# Editing a minibinder against an archaeal DUF424 protein

The target is a DUF424 family protein from Archaea, possibly a single domain of it. The binding site consists mostly of strands, with a few loop residues and a phenylalanine from a helix.

Target sequence: MYVKIHPSGEKEVVAICDEVLIGKKLTQGELELNISESFYKGDKKSVEEVKEIMLASKNLNLVGEETIALAINLKILDKENIIEVCGVEHAQLFSN

The binder has 82 residues and meets the site mainly through its third helix.

Starting design: SKFKKRVKRAIKKINEFTEEEANLPKGERRKFRKKLKNFREELKKLLREIKKEGDEEAIKIIKHLLQEVNTLLQKIMILIDQ

Here is the predicted structure of the unmutated complex.
């Protein structure tokens, strides 16, 4: 999984994406999902590293089946808040 | 459905925000964030109305637009601190 940590003053935004999805632009009817390298292409991280990052972060942007399944397994993401575009899952967490 | 025109207008507006973000001058970042936050509240209100009527297709579309707005808000939050 790619993990890109975006510093933002006292808060950071962590973009996490399945590796195979990077750079894809998806359109399904009225729904669009752009998996841009500038936002999502960070460092490759192991599953265990990603788990630690997800639990420590309050602002997440998550794309892909593997990434989303991990967040669900950690119980930090509600299935109701997942949206699919061309079979690709996307969700965000805004704590606070 | 009775929400078709409002949903189409919301889709057009998110596309305009997406284009605006791509070409956003540094001096316009905070104003853009405020416009996005206002739009997010409009979408939340629309979603509540649609949920009362049970229009599942419109619910899915507005939930997606809310995710797009949240992604734009995350992006602009990063840019403002640069």
């Amino acid at each position: 999984m790619y993990v890109k940590i975006h510093p933002s003053g006292e808060k950071e935004v962590v973009a996490i994406c399945d590796e195979v999805l990077i750079g894809k632009k998806l359109t399904q009817g009225e729904l669009e999902l752009n998996i841009s390298e500038s936002f999502y292409k960070g460092d490759k991280k192991s599953v265990e590293e990603v788990k630690e990052i997800m639990l420590a972060s309050k602002n997440l942007n998550l794309v892909g089946e593997e990434t989303i399944a991990l967040a669900i397994n950690l119980k930090i993401l509600d299935k109701e808040n997942i949206i699919e575009v061309c079979g690709v899952e996307h969700a965000q967490l805004f704590s606070n | 459905s009775k929400f078709k025109k409002r949903v189409k207008r919301a889709i057009k507006k998110i596309n305009e925000f997406t284009e605006e973000e791509a070409n956003l001058p540094k001096g316009e970042r905070r104003k853009f964030r405020k416009k996005l936050k206002n739009f997010r509240e409009e979408l939340k209100k629309l979603l509540r109305e649609i949920k009362k009527e049970g229009d599942e297709e419109a619910i899915k579309i507005i939930k997606h637009l809310l995710q797009e707005v949240n992604t734009l808000l995350q992006k602009i939050m990063i840019l403002i601190d640069q």

All structures and binding outcomes here come from a computer model, not from measurement. Each variant edits the reference, meaning the best binder so far, and is compared with it.

## Asparagine 15 to lysine, aspartate 81 to glycine

Q: In the binder's first helix, Asn15 grazes target Glu32, while in the third, Asp81 hydrogen-bonds to target Ser8. What does replacing both do?

A: Predicted affinity increases, and this variant becomes the reference. Lys15 only brushes target Glu32, as Gly81 does target Ser8 and Gly9. Shedding negative charge may help, but the contacts don't explain the gain.

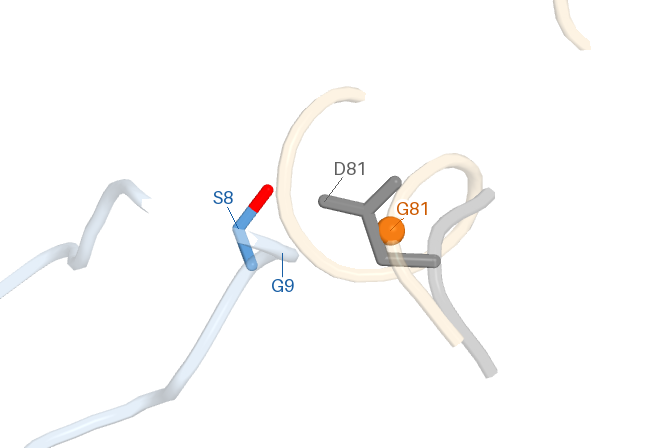
Aspartate 81 (gray) to glycine (orange), with target Ser8 and Gly9 in blue. Here and below, any dashes link polar atoms that lie close in one sampled model; a bond that most other predictions lack is treated as absent in the text.

## Lysine 15 to alanine, lysine 75 to alanine

Q: Binder Lys15 skims target Glu32, and third-helix Lys75 rests against target Phe39. What if both are shortened?

A: The predicted loss is large. Neither alanine keeps a steady contact, and packing on target Ile83 and His90 disappears. Lysine may particularly suit position 75, though neither edit is tested alone.

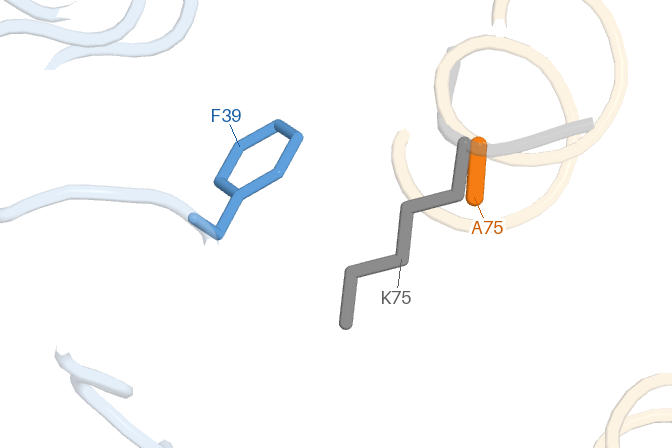
Lysine 75 to alanine, beside target Phe39.

## Methionine 77 to glutamine, isoleucine 78 to valine

Q: Late in the binder's third helix, Met77 touches target Val13 and Phe94, and Ile78 touches target His6, Val13 and Phe39. How do their replacements fare?

A: Computed binding goes down. Gln77 adds a hydrogen bond to target Ser8 but gives up methionine's packing, and Val78 misses target Phe39. The lost nonpolar contact probably outweighs the new bond.

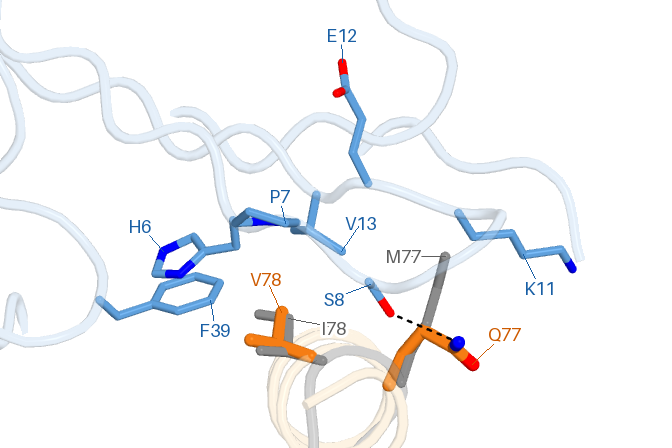
Methionine 77 to glutamine and isoleucine 78 to valine, near target Ser8, Val13 and Phe39.

## Glutamine 67 to glutamate, lysine 75 to arginine

Q: Midway along that helix, Gln67 hydrogen-bonds to the target backbone at Asn81 and His90, while binder Lys75 meets target Phe39. What do close relatives do here?

A: They make a poorer predicted binder. Arg75 still touches target Phe39, but Glu67 loses both bonds while adding one to target Gln92. Burying a charge may be the cost.

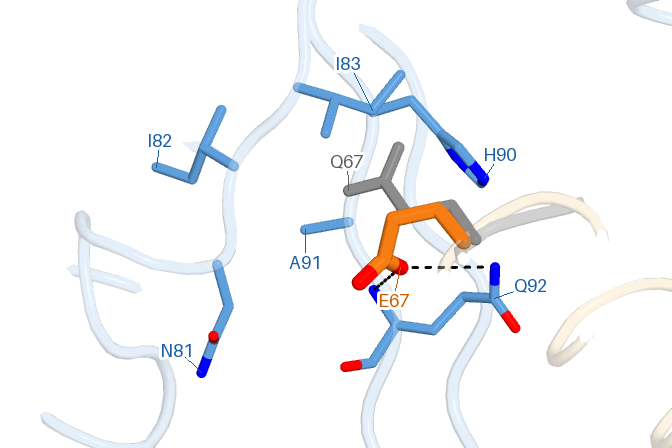
Glutamine 67 to glutamate, near target Asn81, His90 and Gln92.

## Isoleucine 11 to leucine, glutamine 74 to isoleucine

Q: The binder's first-helix Ile11 touches target Glu30, and its third-helix Gln74 hydrogen-bonds to target Asn61 and the Leu60 backbone. Which way does binding move?

A: Predicted affinity decreases sharply. Leu11 keeps its contact, while Ile74 lies against target Val13 and Phe39 with neither hydrogen bond. The site probably favors glutamine's amide.

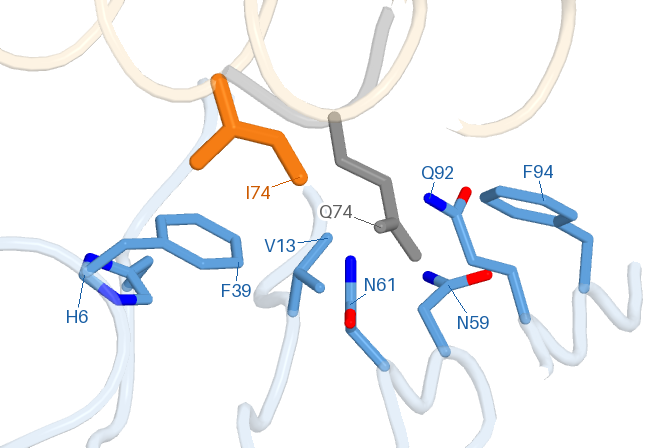
Glutamine 74 to isoleucine, near target Val13, Phe39 and Asn61.

## Arginine 33 to histidine, threonine 71 to serine

Q: The binder's second-helix Arg33 hydrogen-bonds to target Asn96, and its third-helix Thr71 to target Asn61 and Gln92. What happens with smaller side chains?

A: Computed binding goes down steeply. Ser71 keeps both bonds, but His33 hardly reaches target Asn96. Either arginine's reach or threonine's methyl group could be what is missed.

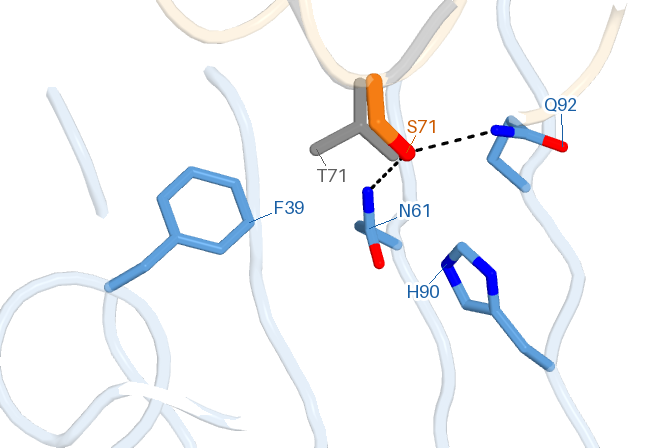
Threonine 71 to serine, near target Asn61 and Gln92.

## Leucine 73 to isoleucine, lysine 75 to glutamine

Q: On the binder's third helix, Leu73 and Lys75 lean on target Phe94 and Phe39, respectively. What follows from editing both?

A: A large predicted loss follows. Gln75 stays on its ring, but Ile73 loses contact, and binder Gln74 lets go of target Leu60 and Phe94. Isoleucine's branch near the backbone may fit poorly.

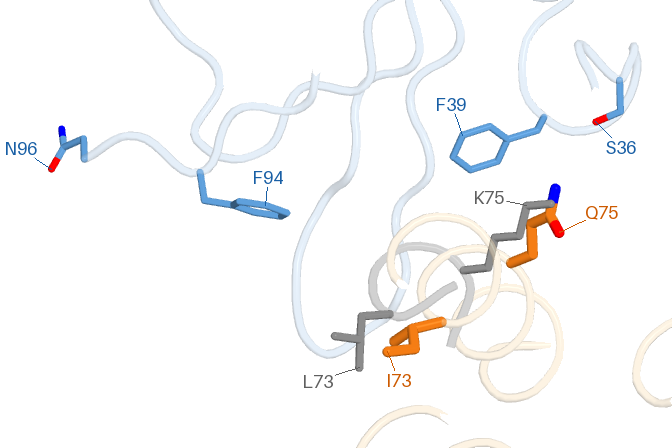
Leucine 73 to isoleucine and lysine 75 to glutamine, near target Phe39 and Phe94.

## Lysine 75 to isoleucine, isoleucine 78 to tyrosine

Q: Binder Lys75 and Ile78 share target Phe39, and Ile78 also meets target His6 and Val13. How do a branched chain and a ring compare?

A: This is a much poorer predicted binder. Ile75 retains its contact, but Tyr78 trades target Val13 and Phe39 for Pro7, suggesting the ring is too bulky for isoleucine's place.

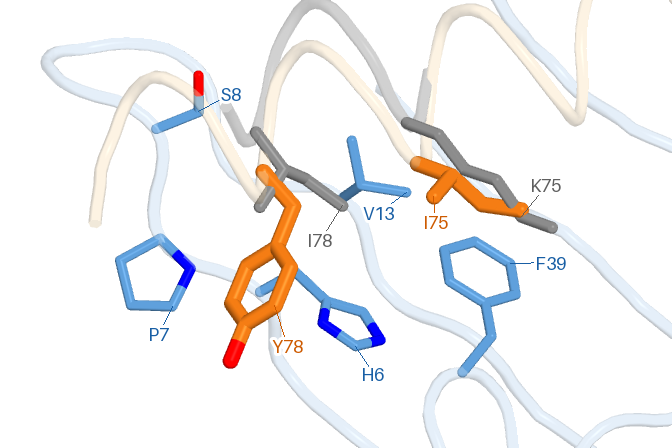
Lysine 75 to isoleucine and isoleucine 78 to tyrosine, near target His6, Pro7 and Phe39.

## Isoleucine 11 to threonine, leucine 73 to phenylalanine

Q: Binder Ile11 sits against target Glu30, and binder Leu73 against target Phe94. What if one shrinks and the other grows?

A: Predicted affinity decreases. Phe73 still meets target Phe94, while Thr11 only grazes target Glu30. Looser first-helix packing or the larger ring could be responsible.

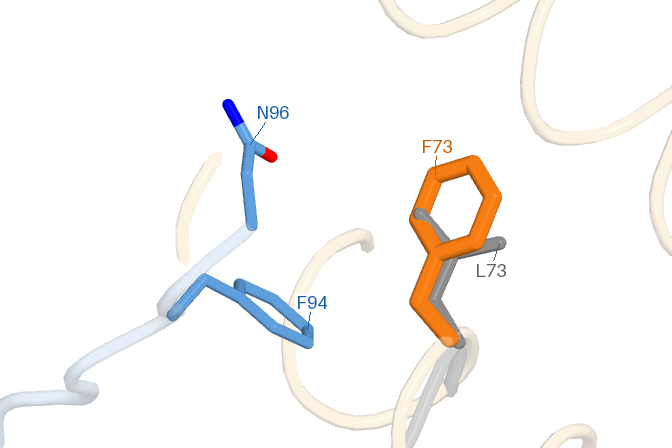
Leucine 73 to phenylalanine, near target Phe94 and Asn96.

## Methionine 77 to serine, glycine 81 to tyrosine

Q: Binder Met77 covers target Val13 and Phe94, whereas binder Gly81 scarcely meets the target. What does moving the bulk toward the helix end do?

A: It brings a predicted loss. Tyr81 settles against target Ser8 and Gly9, but Ser77 loses methionine's packing and its backbone bond to target Ser8. The ring apparently cannot compensate.

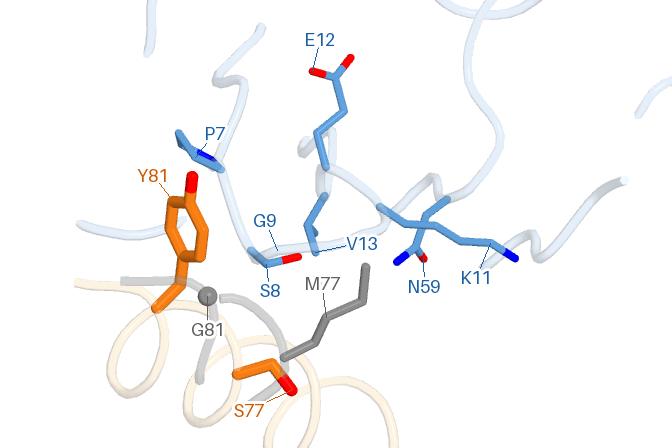
Methionine 77 to serine and glycine 81 to tyrosine, near target Ser8, Gly9 and Val13.

## Glutamine 67 to leucine, glycine 81 to asparagine

Q: Besides hydrogen-bonding, binder Gln67 nestles against target Ile83, His90 and Gln92, while binder Gly81 brushes target Ser8. How do these edits compare?

A: Computed binding is about unchanged, so the reference stays. Asn81 bonds to target Ser8, and Leu67 keeps glutamine's packing without its side-chain hydrogen bonds. Filling that space may be what counts.

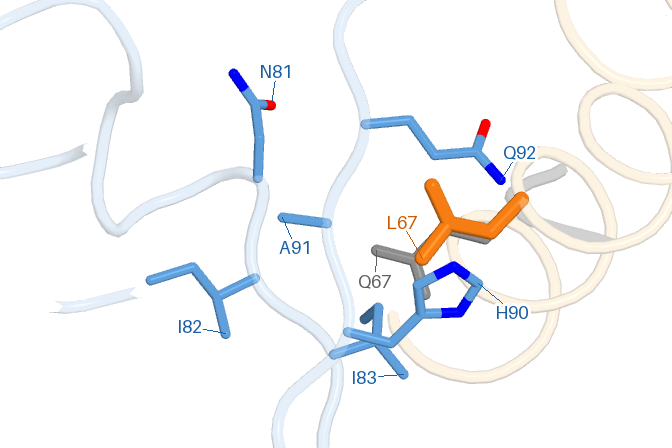
Glutamine 67 to leucine, near target Ile83, His90 and Gln92.

## Isoleucine 11 to lysine, glutamine 67 to lysine

Q: Binder Ile11 touches target Glu30, and binder Gln67 lies against target Ile83 and His90. What do two positive charges do?

A: They greatly weaken predicted binding. The model cannot place this variant reliably, so its contacts are unknown. A charge at 67 may be unwelcome, as glutamate also suggests.

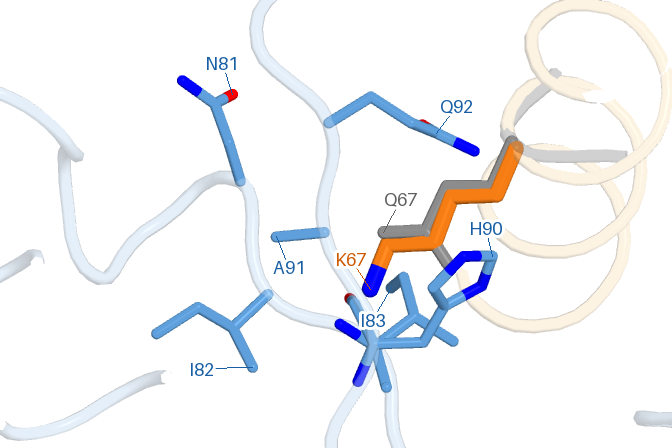
Glutamine 67 to lysine, overlaid on the reference's pose, near target Ile83, His90 and Gln92.

## Histidine 64 to phenylalanine, glutamine 74 to lysine

Q: The binder's third-helix His64 touches target Leu31 and Ile83 and bonds to the Glu32 backbone. Binder Gln74 bonds to target Leu60 and Asn61. What if both change?

A: Computed binding goes far down, and no trustworthy arrangement emerges. One possible cause is that lysine, unlike glutamine, has no side-chain hydrogen-bond acceptor.

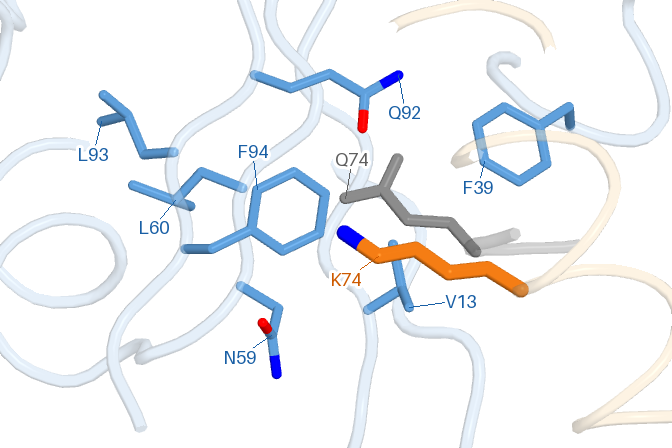
Glutamine 74 to lysine, with target Val13, Leu60 and Phe94.

## Arginine 40 to aspartate, glutamine 67 to histidine

Q: The binder's second-helix Arg40 skims target Phe94 and Asn96, and its Gln67 fits against target Ile83, His90 and Gln92. What is the effect?

A: Predicted affinity holds roughly level, and neither edit is kept. Asp40 has no steady partner, while His67 preserves the packing and the bond to target Asn81, apparently standing in for glutamine.

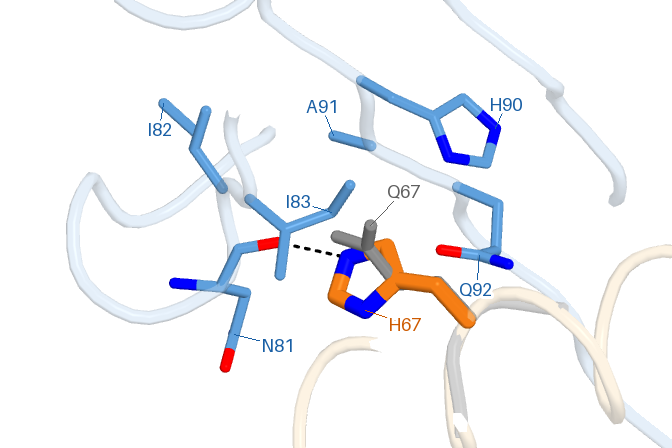
Glutamine 67 to histidine, near target Asn81, Ile83 and Gln92.

## Histidine 64 to asparagine, asparagine 70 to glutamate

Q: Binder His64 spans target Leu31 and Ile83, and Asn70, further along the helix, touches target Gln92 and Phe94. How does this pair fare?

A: The result is a large predicted loss. Asn64 keeps the bond to target Glu32 but misses Ile83, and Glu70 leaves target Gln92. Reduced packing or the new charge may be to blame.

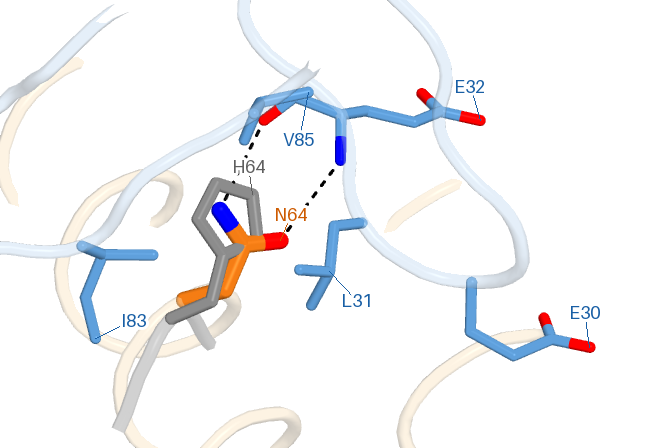
Histidine 64 to asparagine, near target Leu31, Glu32 and Ile83.

## Lysine 15 to asparagine, glutamine 67 to leucine

Q: Binder Lys15 lightly touches target Glu32, and binder Gln67 bonds to target Asn81 and His90. What if the original asparagine returns alongside leucine?

A: Computed binding hardly moves, and the reference stands. Asn15 makes no steady contact, Leu67 retains glutamine's packing, and binder Asn70 gains a bond to target Gln92. Small effects may cancel.

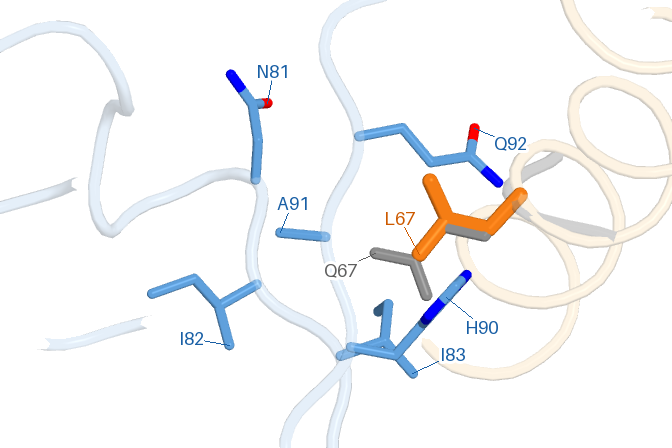
Glutamine 67 to leucine, beside target Asn81, His90 and Gln92.

## Lysine 63 to arginine, histidine 64 to phenylalanine

Q: Binder neighbors Lys63 and His64 both touch target Ile83, and His64 bonds to target Glu32. What do larger side chains do?

A: Predicted binding is about the same, so neither is carried forward. Arg63 bonds to the target's Glu80 backbone. Phe64 loses histidine's bond but touches target Leu31, Glu32, Ile83 and Val85, which may compensate.

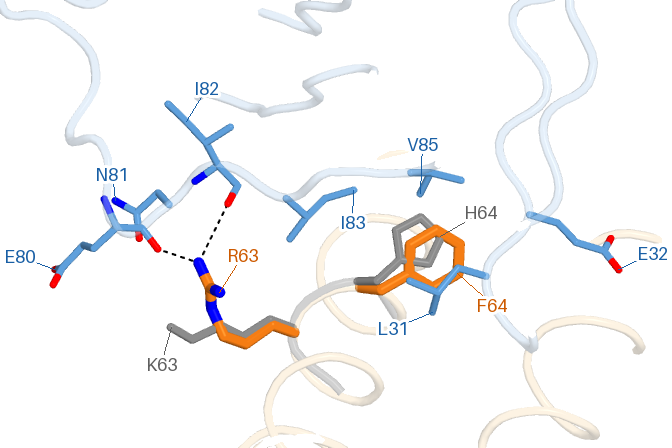
Lysine 63 to arginine and histidine 64 to phenylalanine, near target Leu31, Glu80 and Ile83.

## Isoleucine 11 to asparagine, isoleucine 61 to glutamine

Q: Binder Ile11 meets target Glu30, and third-helix Ile61 meets target Leu31. What happens when both turn polar?

A: Predicted affinity decreases. Asn11 keeps its contact, but Gln61 only grazes target Glu30 and Leu31. Lost hydrophobic packing may outweigh a new salt bridge from binder Lys63 to target Glu80.

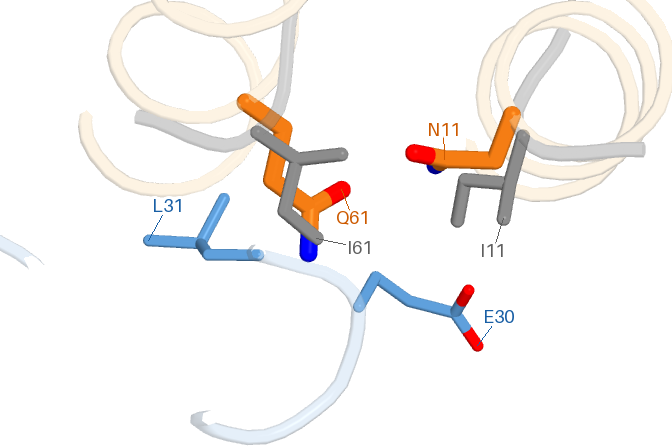
Isoleucine 11 to asparagine and isoleucine 61 to glutamine, near target Glu30 and Leu31.

## Isoleucine 11 to valine, glutamine 67 to leucine

Q: Binder Ile11 rests on target Glu30, and binder Gln67 on target Ile83, His90 and Gln92. How do two nonpolar replacements fare?

A: They give a predicted gain and become part of the reference. Both keep that packing. Binder Lys63 and Asn70 gain bonds to target Glu80 and Gln92, while binder Gln74 loses its bond to target Leu60. Leu67 brings no gain in its other pairings, so valine or the combination may improve the fit.

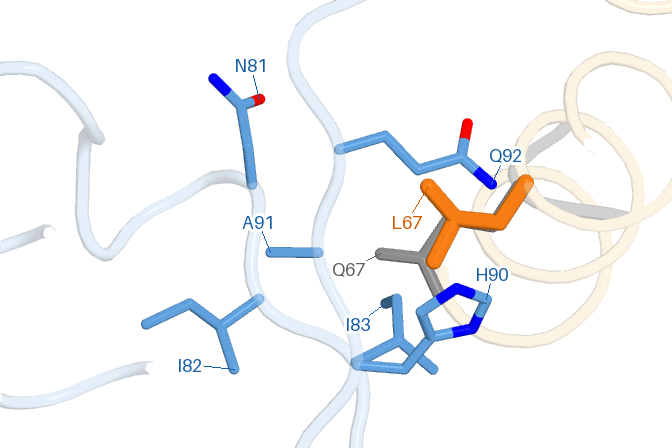
Glutamine 67 to leucine, with target Ile83, His90 and Gln92.

## The final design

The best design is this last variant, a far better predicted binder than the start. It carries isoleucine 11 to valine, asparagine 15 to lysine, glutamine 67 to leucine and aspartate 81 to glycine. In its modelled complex, Lys15 forms a salt bridge with target Glu32.

Final sequence: SKFKKRVKRAVKKIKEFTEEEANLPKGERRKFRKKLKNFREELKKLLREIKKEGDEEAIKIIKHLLLEVNTLLQKIMILIGQ

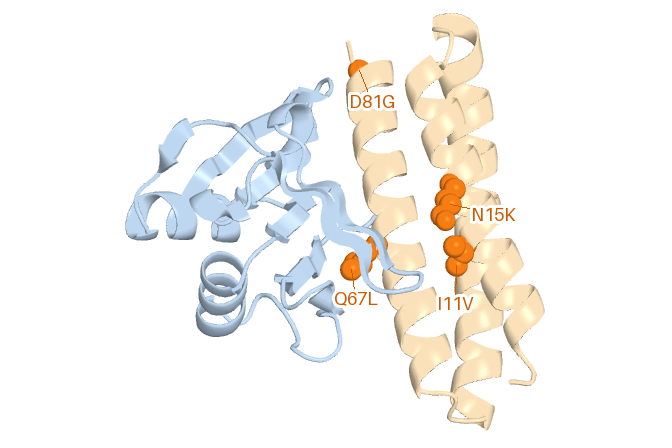
The final complex, with the target pale blue, the binder pale orange and side chains that differ from the start as orange spheres.

## What this target wants

The predictions favor a third helix with a polar center and packing on either side. In the center, binder Asn70, Thr71 and Gln74 offer neutral hydrogen-bonding groups to target Asn61 and Gln92. On one side, target Leu31 and Ile83 suit a nonpolar residue at binder position 61, a ring at 64 and an uncharged, space-filling residue at 67. On the other, binder Leu73, Lys75, Met77 and Ile78 are favored around target Val13, Phe39 and Phe94. In the first helix, valine or isoleucine suits position 11.

Because the edits come in pairs, these preferences are inferences. With that caution, the predictions argue against charges at binder positions 67, 70 and 74, polar replacements at 11, 61 and 77, and reshaping the side chains at 73, 74, 75 and 78.